# Binder design against chemotaxis protein CheY

The target was chemotaxis protein CheY from Posidoniimonas, or possibly one domain of it.

Target sequence: MTALTTSQVRIVIAEDDPSSREMLVRLLAKLGYEVACAVENGADLLDRCREERFDVVLADLDMPQMDGLEAAEEIAKLGQPCILISGHADLHQIVLDREPIISALSKPVLLPELEQAIRRALG

Starting binder sequence: MTEEEKEVVRISIRILKEAFEELKEEIKKRGLPPDEPLAVYINLIRERIKALPNKRIANKVAKLLGKIMYPVQDPHAEVMKKVRKARGEPN

Backbone model:
């Protein structure tokens, strides 16, 4: 028996591009998740995660402002699991010794992989 | 459209075409299951994005291709197709 229904899962996303943000919200909705909060950069992500507890943090590493990895490392210290998304970064190097609290997905995002990553983050 | 935006579009289109040609070759060689061709295609796209030399361009290409590939991944249509097909099956 699962601990949370999908509607009880609090997900925050960080994505600076409005259309990419909307698409990510739609991808999550197709998996049955509602986004609790959406921010446009890593600094706002970290501030929000310090103010509220989220069950899953989903952050685009390719944002131009604050490095998503630096934000994710600080958020992980708060006990909030992070899924990082990037199209170009060497994700194995990024998550080495940080799993399972920090994990990563390649762009374009494949829905079964996103679902699996979220379920792993929820434990 | 800026020159960078035009370059991102050109590279994205080239990646889609080249990955699709390789997908067709993989299907002919291995007879990939129909339910997995999209996953193979997306992985071929990922490989080409990672190989791009300019990180800024690659990030923009990755964002664009993510948006383009969303409708192809319509999980509602695929989920409902699998639900109907598996209605008499366990799992």
């Amino acid at each position: 028996m699962t601990a949370l229904t999908t509607s009880q899962v609090r997900i925050v996303i960080a994505e600076d591009d409005p259309s990419s943000r909307e698409m990510l919200v739609r991808l999550l909705a197709k998996l049955g998740y509602e986004v609790a909060c959406a921010v446009e950069n890593g600094a706002d992500l970290l501030d929000r995660c310090r103010e509220e507890r989220f069950d899953v943090v989903l952050a685009d590493l390719d944002m131009p402002q604050m490095d998503g990895l630096e934000a994710a490392e600080e958020i992980a210290k708060l006990g909030q699991p992070c899924i990082l998304i990037s199209g170009h970064a060497d994700l194995h190097q990024i998550v080495l010794d940080r799993e399972p609290i920090i994990s990563a997905l390649s762009k374009p995002v494949l829905l079964p992989e996103l679902e699996q990553a979220i379920r792993r983050a929820l434990g | 459209m800026t020159e960078e935006e035009k370059e991102v579009v050109r590279i994205s289109i080239r990646i889609l075409k080249e990955a699709f040609e390789e997908l067709k070759e993989e299907i002919k060689k291995r007879g990939l299951p129909p339910d997995e061709p999209l996953a193979v295609y997306i992985n071929l796209i990922r490989e080409r994005i990672k190989a791009l030399p300019n990180k800024r361009i690659a990030n923009k290409v990755a964002k664009l291709l993510g948006k383009i590939m969303y409708p192809v991944q319509d999980p509602h249509a695929e989920v409902m197709k699998k639900v109907r097909k598996a209605r008499g099956e366990p799992n």

All structures and binding changes described here were computed for each variant, and none was measured.

## 1. N43K

N43, in the binder's second helix, had no steady contact with the target. Changing it to lysine decreased predicted affinity relative to the starting design, which remained the current lead. K43 only grazed target L110 and E113, forming no salt bridge, while binder R46 gained contact with L110. These contacts did not explain the decrease.

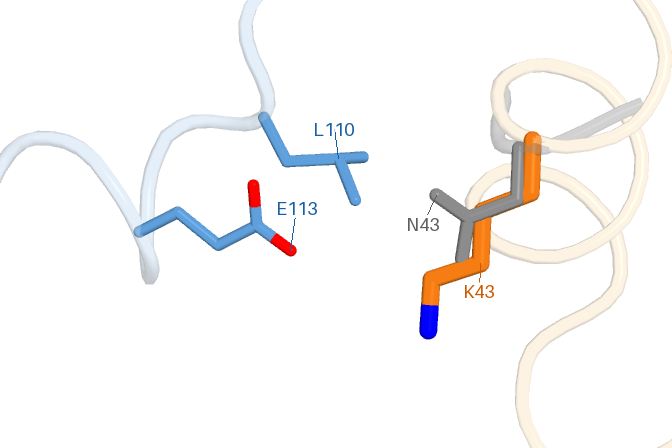
N43K near target L110 and E113, with the old side chain in gray, the new one in orange and target residues in blue. Each close-up shows one of several predicted models, with close polar atoms joined by dashes; the discussion ignores those that don't recur across predictions.

## 2. K63E

K63, in the binder's third helix, formed salt bridges with target E15, D16 and D60 and touched D62, although it also lay near the positive K107. The glutamate variant came out behind in the prediction. E63 paired with target K107 but sat close to E15, D17 and D60. Repulsion from this acidic cluster probably outweighed the new salt bridge.

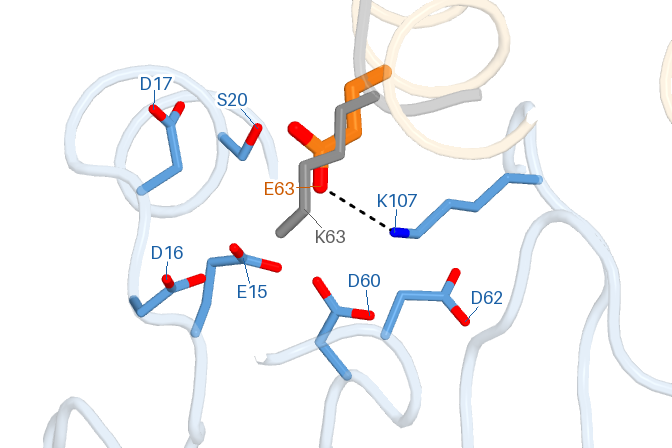
K63E among target E15, D16, D17, D60 and K107.

## 3. K63Y

Tyrosine was next placed at the same position, where the binder's lysine bridged the target's acidic cluster. The modelled interaction got weaker. Y63 hydrogen-bonded to target E15, D60 and K107 and rested against S20, while binder K67 lost its salt bridge to target D17. Neutral hydrogen bonds appeared to be a poor substitute for a positive charge among so many carboxylates.

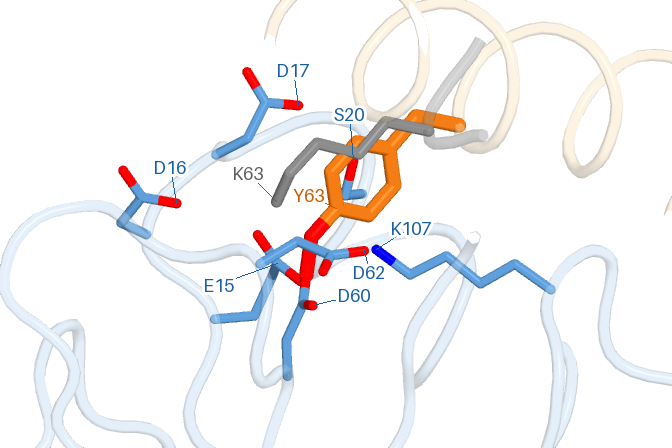
K63Y with target E15, S20, D60 and K107.

## 4. R46H/L65V

R46, in the binder's second helix, hydrogen-bonded to the backbone of target S106 and P108 and formed a salt bridge with E113. L65, in the third helix, only brushed target P108. This variant was expected to be a much weaker binder, and it could not be placed reliably on the target. Histidine is shorter than arginine and mostly uncharged, so loss of the R46 network was a plausible cause, though L65V could have contributed.

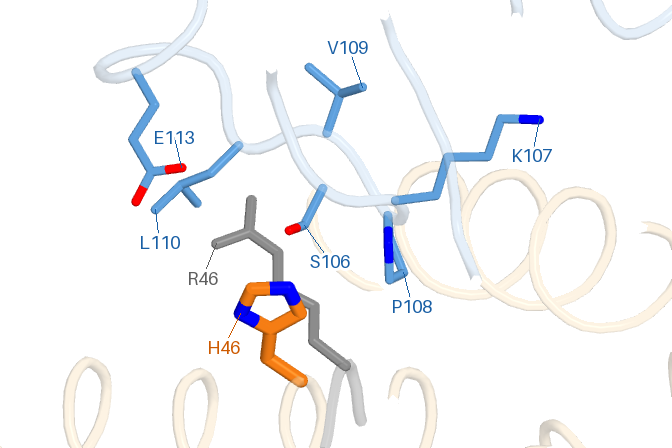
R46H overlaid on the current lead's pose, near target S106, P108 and E113.

## 5. R46M/K67R

These changes replaced binder R46, with its backbone hydrogen bonds and bridge to target E113, and third-helix K67, which paired with target D17, hydrogen-bonded to S19 and touched S20. Predicted affinity fell sharply, and no dependable binding geometry emerged. K67R conserved the charge, whereas methionine could supply none of arginine's polar bonds. R46M was therefore the likelier cause, but the effects were not separated.

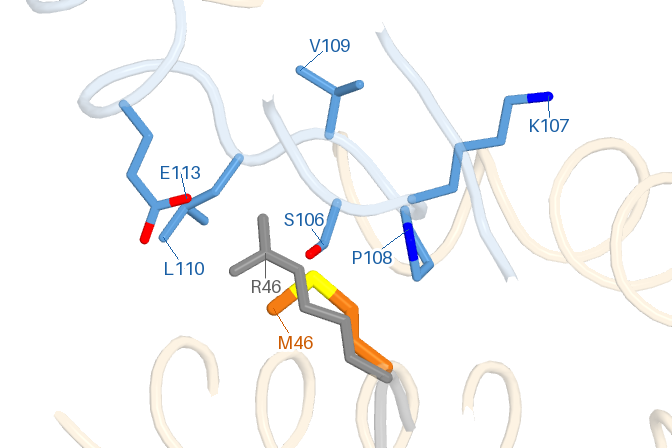
R46M overlaid on the current lead's pose, beside target S106, P108 and E113.

## 6. I42P/Q73K

I42, in the binder's second helix, lay against target P108 and L110. Q73, in the third, hydrogen-bonded to the backbone of target V109 and L111 and touched L110. The pair of changes was predicted to be very harmful, leaving the binder's placement uncertain. Proline may have distorted the helix, and lysine lacks the amide that lets glutamine both donate and accept hydrogen bonds. Either could have been responsible.

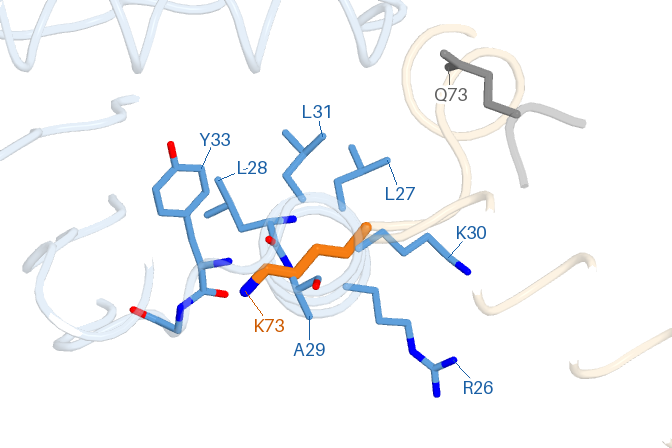
Q73K overlaid on the current lead's pose, with target R26, L27, K30 and L31.

## 7. Y70D

Y70, in the binder's third helix, covered M23, R26, L27 and K30 on a target helix. With aspartate in its place, the variant came out far behind in the prediction and had no trustworthy docked structure. A short, charged side chain presumably could not replace an aromatic ring over the nonpolar M23 and L27, even with basic residues nearby.

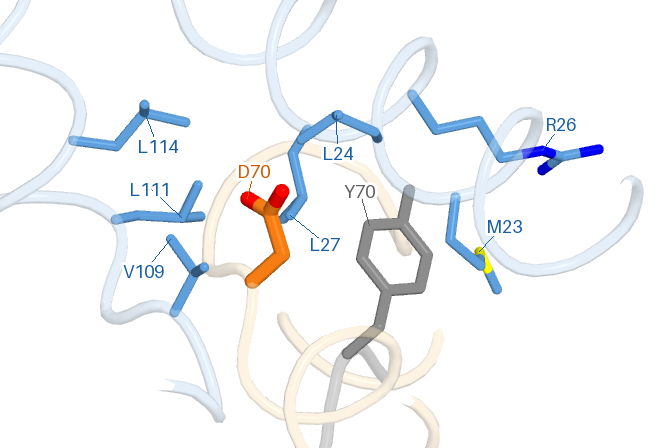
Y70D overlaid on the current lead's pose, by target M23, L24, R26 and L27.

## 8. Q73E

This change exchanged the amide of binder Q73, which bonded to the backbone of target V109 and L111, for a carboxylate of similar size. Predicted affinity decreased. E73 formed a salt bridge with target K30 and gave up the backbone bonds and the L110 contact. Glutamate cannot normally donate a hydrogen bond, which suggested that the amide suited this loop better.

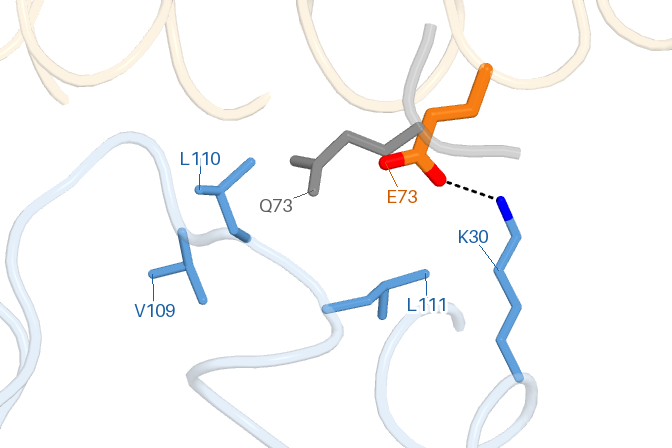
Q73E with target K30, V109, L110 and L111.

## 9. I49N/L65W

I49, in the binder's second helix, rested on target G87, and binder L65 lay at the edge of target P108. The modelled interaction became much weaker, and the arrangement of the complex was unresolved. Asparagine removed a nonpolar contact, while the bulky tryptophan may have crowded the interface or the binder's own helices. Their shares could not be told apart.

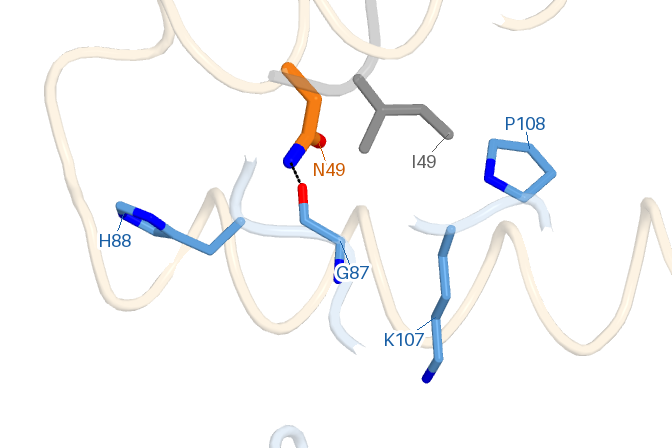
I49N near target G87, H88, K107 and P108.

## 10. L52R/A62L

L52, in a binder loop, hydrogen-bonded through its backbone to target H88, and A62, in the third helix, sat against target K107. The double variant was expected to bind far more weakly and yielded no credible model of the complex. Leucine may have been too large for the space beside K107, or arginine may have unsettled the loop, but neither change was tested alone.

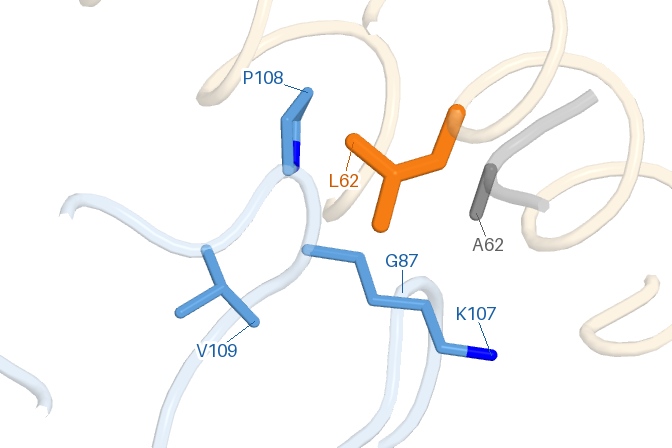
A62L overlaid on the current lead's pose, next to target G87, K107 and P108.

## 11. K63Q/D74M

Binder K63 bridged target E15, D16 and D60, while D74, further along the third helix, formed a salt bridge with target K30. Predicted affinity increased, and this variant became the current lead.

Q63 kept only a contact with target D62, whereas M74 spread across target M23, R26, L27 and K30. The binder shifted, bringing its H76 against target P112 and its A77 and M80 against target L31, while its N59, A62 and K67 each lost contact with a target partner. The added nonpolar contact seemed the likely benefit, although this variant alone could not assign credit.

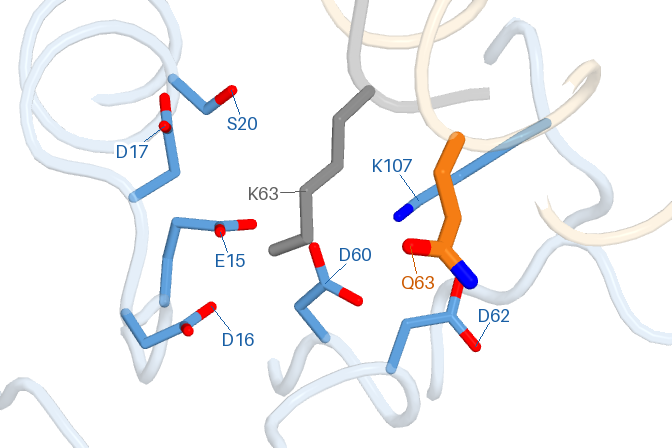
K63Q with target E15, D16, D60, D62 and K107.

## 12. M69F/E78K

Both changes lay in the binder's third helix, where M69 contacted target P108 and E78 just reached target K30. The variant came out behind the current lead in the prediction. F69 found no steady partner, K78 remained marginally in touch with K30, and contacts around binder positions 55 to 67 rearranged. Losing the P108 contact, placing a positive charge near K30, or both may have accounted for the decline.

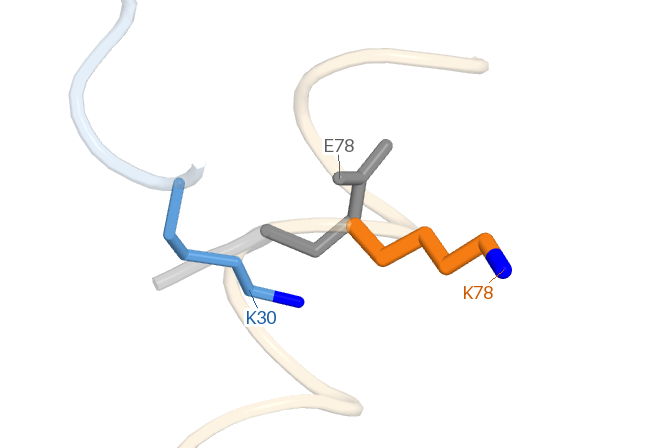
E78K beside target K30.

## 13. Q63K

Binder Q63, which touched only target D62, was returned to lysine, with M74 retained. The change was predicted to be helpful and was carried forward in the current lead. K63 regained its salt bridges with target E15, D16 and D60, and binder A62 again met target K107.

Lysine had now outperformed glutamate, tyrosine and glutamine in the predictions, consistent with the acidic cluster preferring a positive charge. Because this variant differed from the start only by D74M, it also traced the earlier gain to methionine.

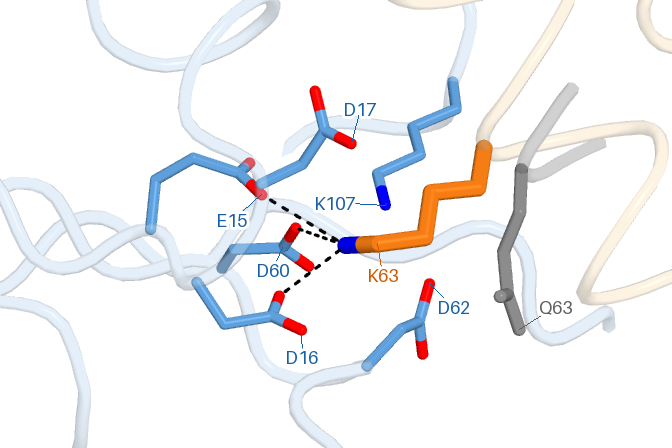
Q63K facing target E15, D16, D60 and K107.

## 14. A39M

A39, in the binder's second helix, lay against target L110. Methionine there made the modelled interaction weaker. M39 touched the same leucine and gained no other partner, so the extra bulk brought no evident benefit. The contacts gave no clear reason for the loss.

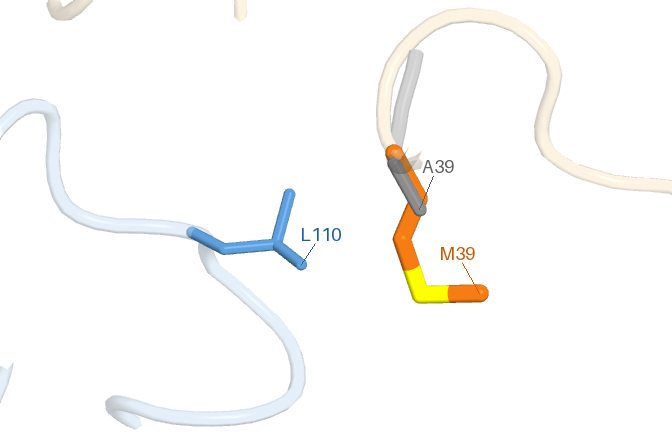
A39M next to target L110.

## 15. R46Q

Glutamine replaced binder R46, which still bonded to the backbone of target S106 and P108 and paired with E113. Predicted affinity decreased greatly. Q46 retained the P108 hydrogen bond and touched S106 and K107, but lost the S106 backbone bond and the E113 salt bridge. Binder M80 also left target L31. As a lone change, it suggested that arginine's reach and charge both mattered, since even a polar replacement fell well short.

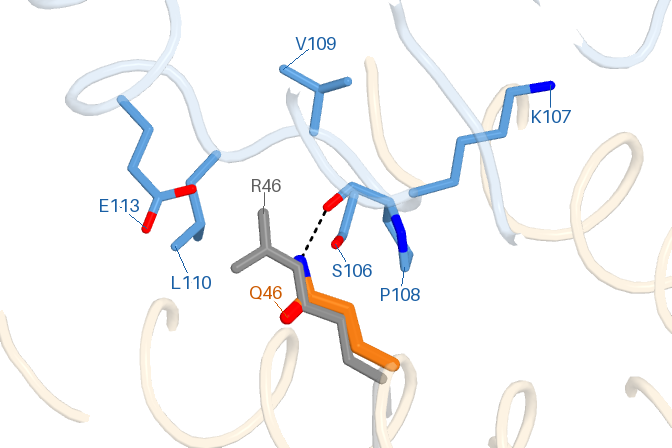
R46Q with target S106, K107, P108 and E113.

## 16. R46L/N91G

These changes replaced binder R46, which engaged target S106, P108 and E113, and the binder's terminal N91, which made only glancing contact with target T6. The variant was expected to be a far weaker binder, and its position on the target was undetermined. Leucine offers neither charge nor side-chain hydrogen bonds, making R46L the more probable cause, although N91G was not tested separately.

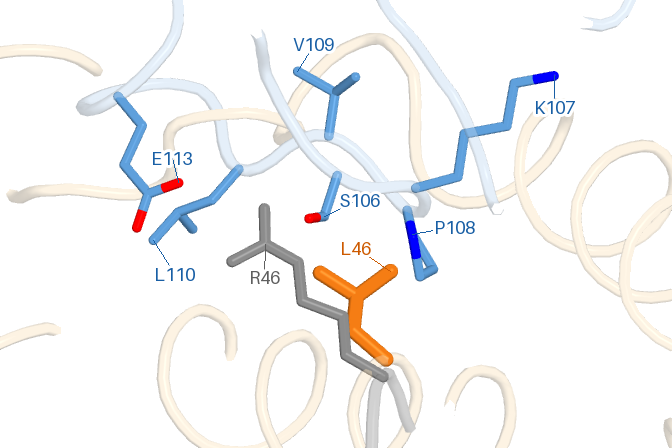
R46L overlaid on the current lead's pose, near target S106, P108 and E113.

## 17. R46Q/M74Y

Binder R46 held the target's S106 and P108 backbone and E113, while binder M74 lay across target R26, L27 and K30. Together the changes were predicted to be strongly harmful, and no reliable complex was obtained. R46Q had already caused a large predicted loss alone, so tyrosine evidently failed to rescue it, but the effect of M74Y itself remained unknown.

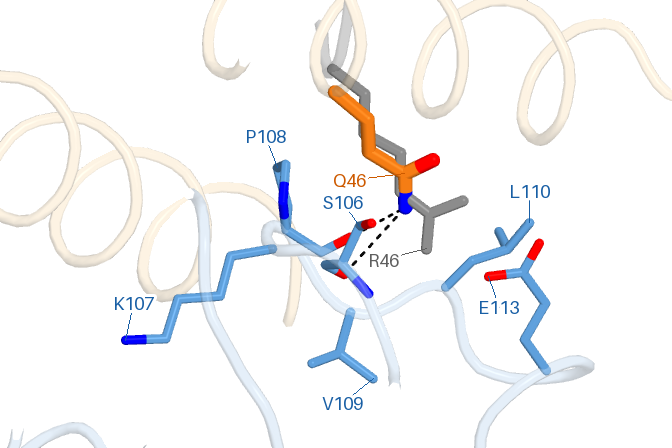
R46Q among target S106, P108, L110 and E113.

## 18. Final design and target preferences

The best design was variant 13, which differed from the start only by D74M. It came out far ahead of the start in the prediction, with a confidently modelled interface.

Final binder sequence: MTEEEKEVVRISIRILKEAFEELKEEIKKRGLPPDEPLAVYINLIRERIKALPNKRIANKVAKLLGKIMYPVQMPHAEVMKKVRKARGEPN

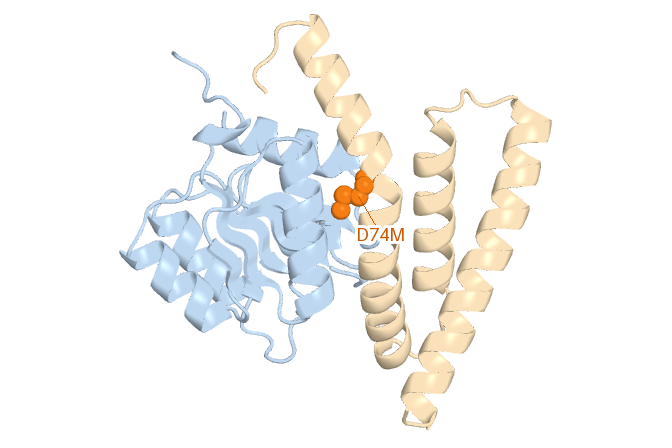
The final complex, with the target in pale blue, the binder in pale orange and the side chain that differs from the start as orange spheres.

The predictions favored a positive charge at two binder positions: arginine at 46, reaching target E113 and the S106 and P108 backbone, and lysine at 63, facing target E15, D16 and D60. They also favored a glutamine amide at 73 for the backbone of target V109 and L111.

On the target helix spanning M23 to L31, the predictions preferred nonpolar coverage, with tyrosine at binder position 70 and methionine at 74, even at the cost of a salt bridge to target K30. In the final model, binder A77 and M80 extended this surface onto target L31, and binder E78 paired with K30. Binder I42, I45 and M69 surrounded target P108, though none was changed alone.

The predictions argued against replacing binder R46, removing the positive charge at 63, placing acidic residues at 70, 73 or 74, and introducing methionine at 39 or lysine at 43, where the longer side chains found no substantial new partner.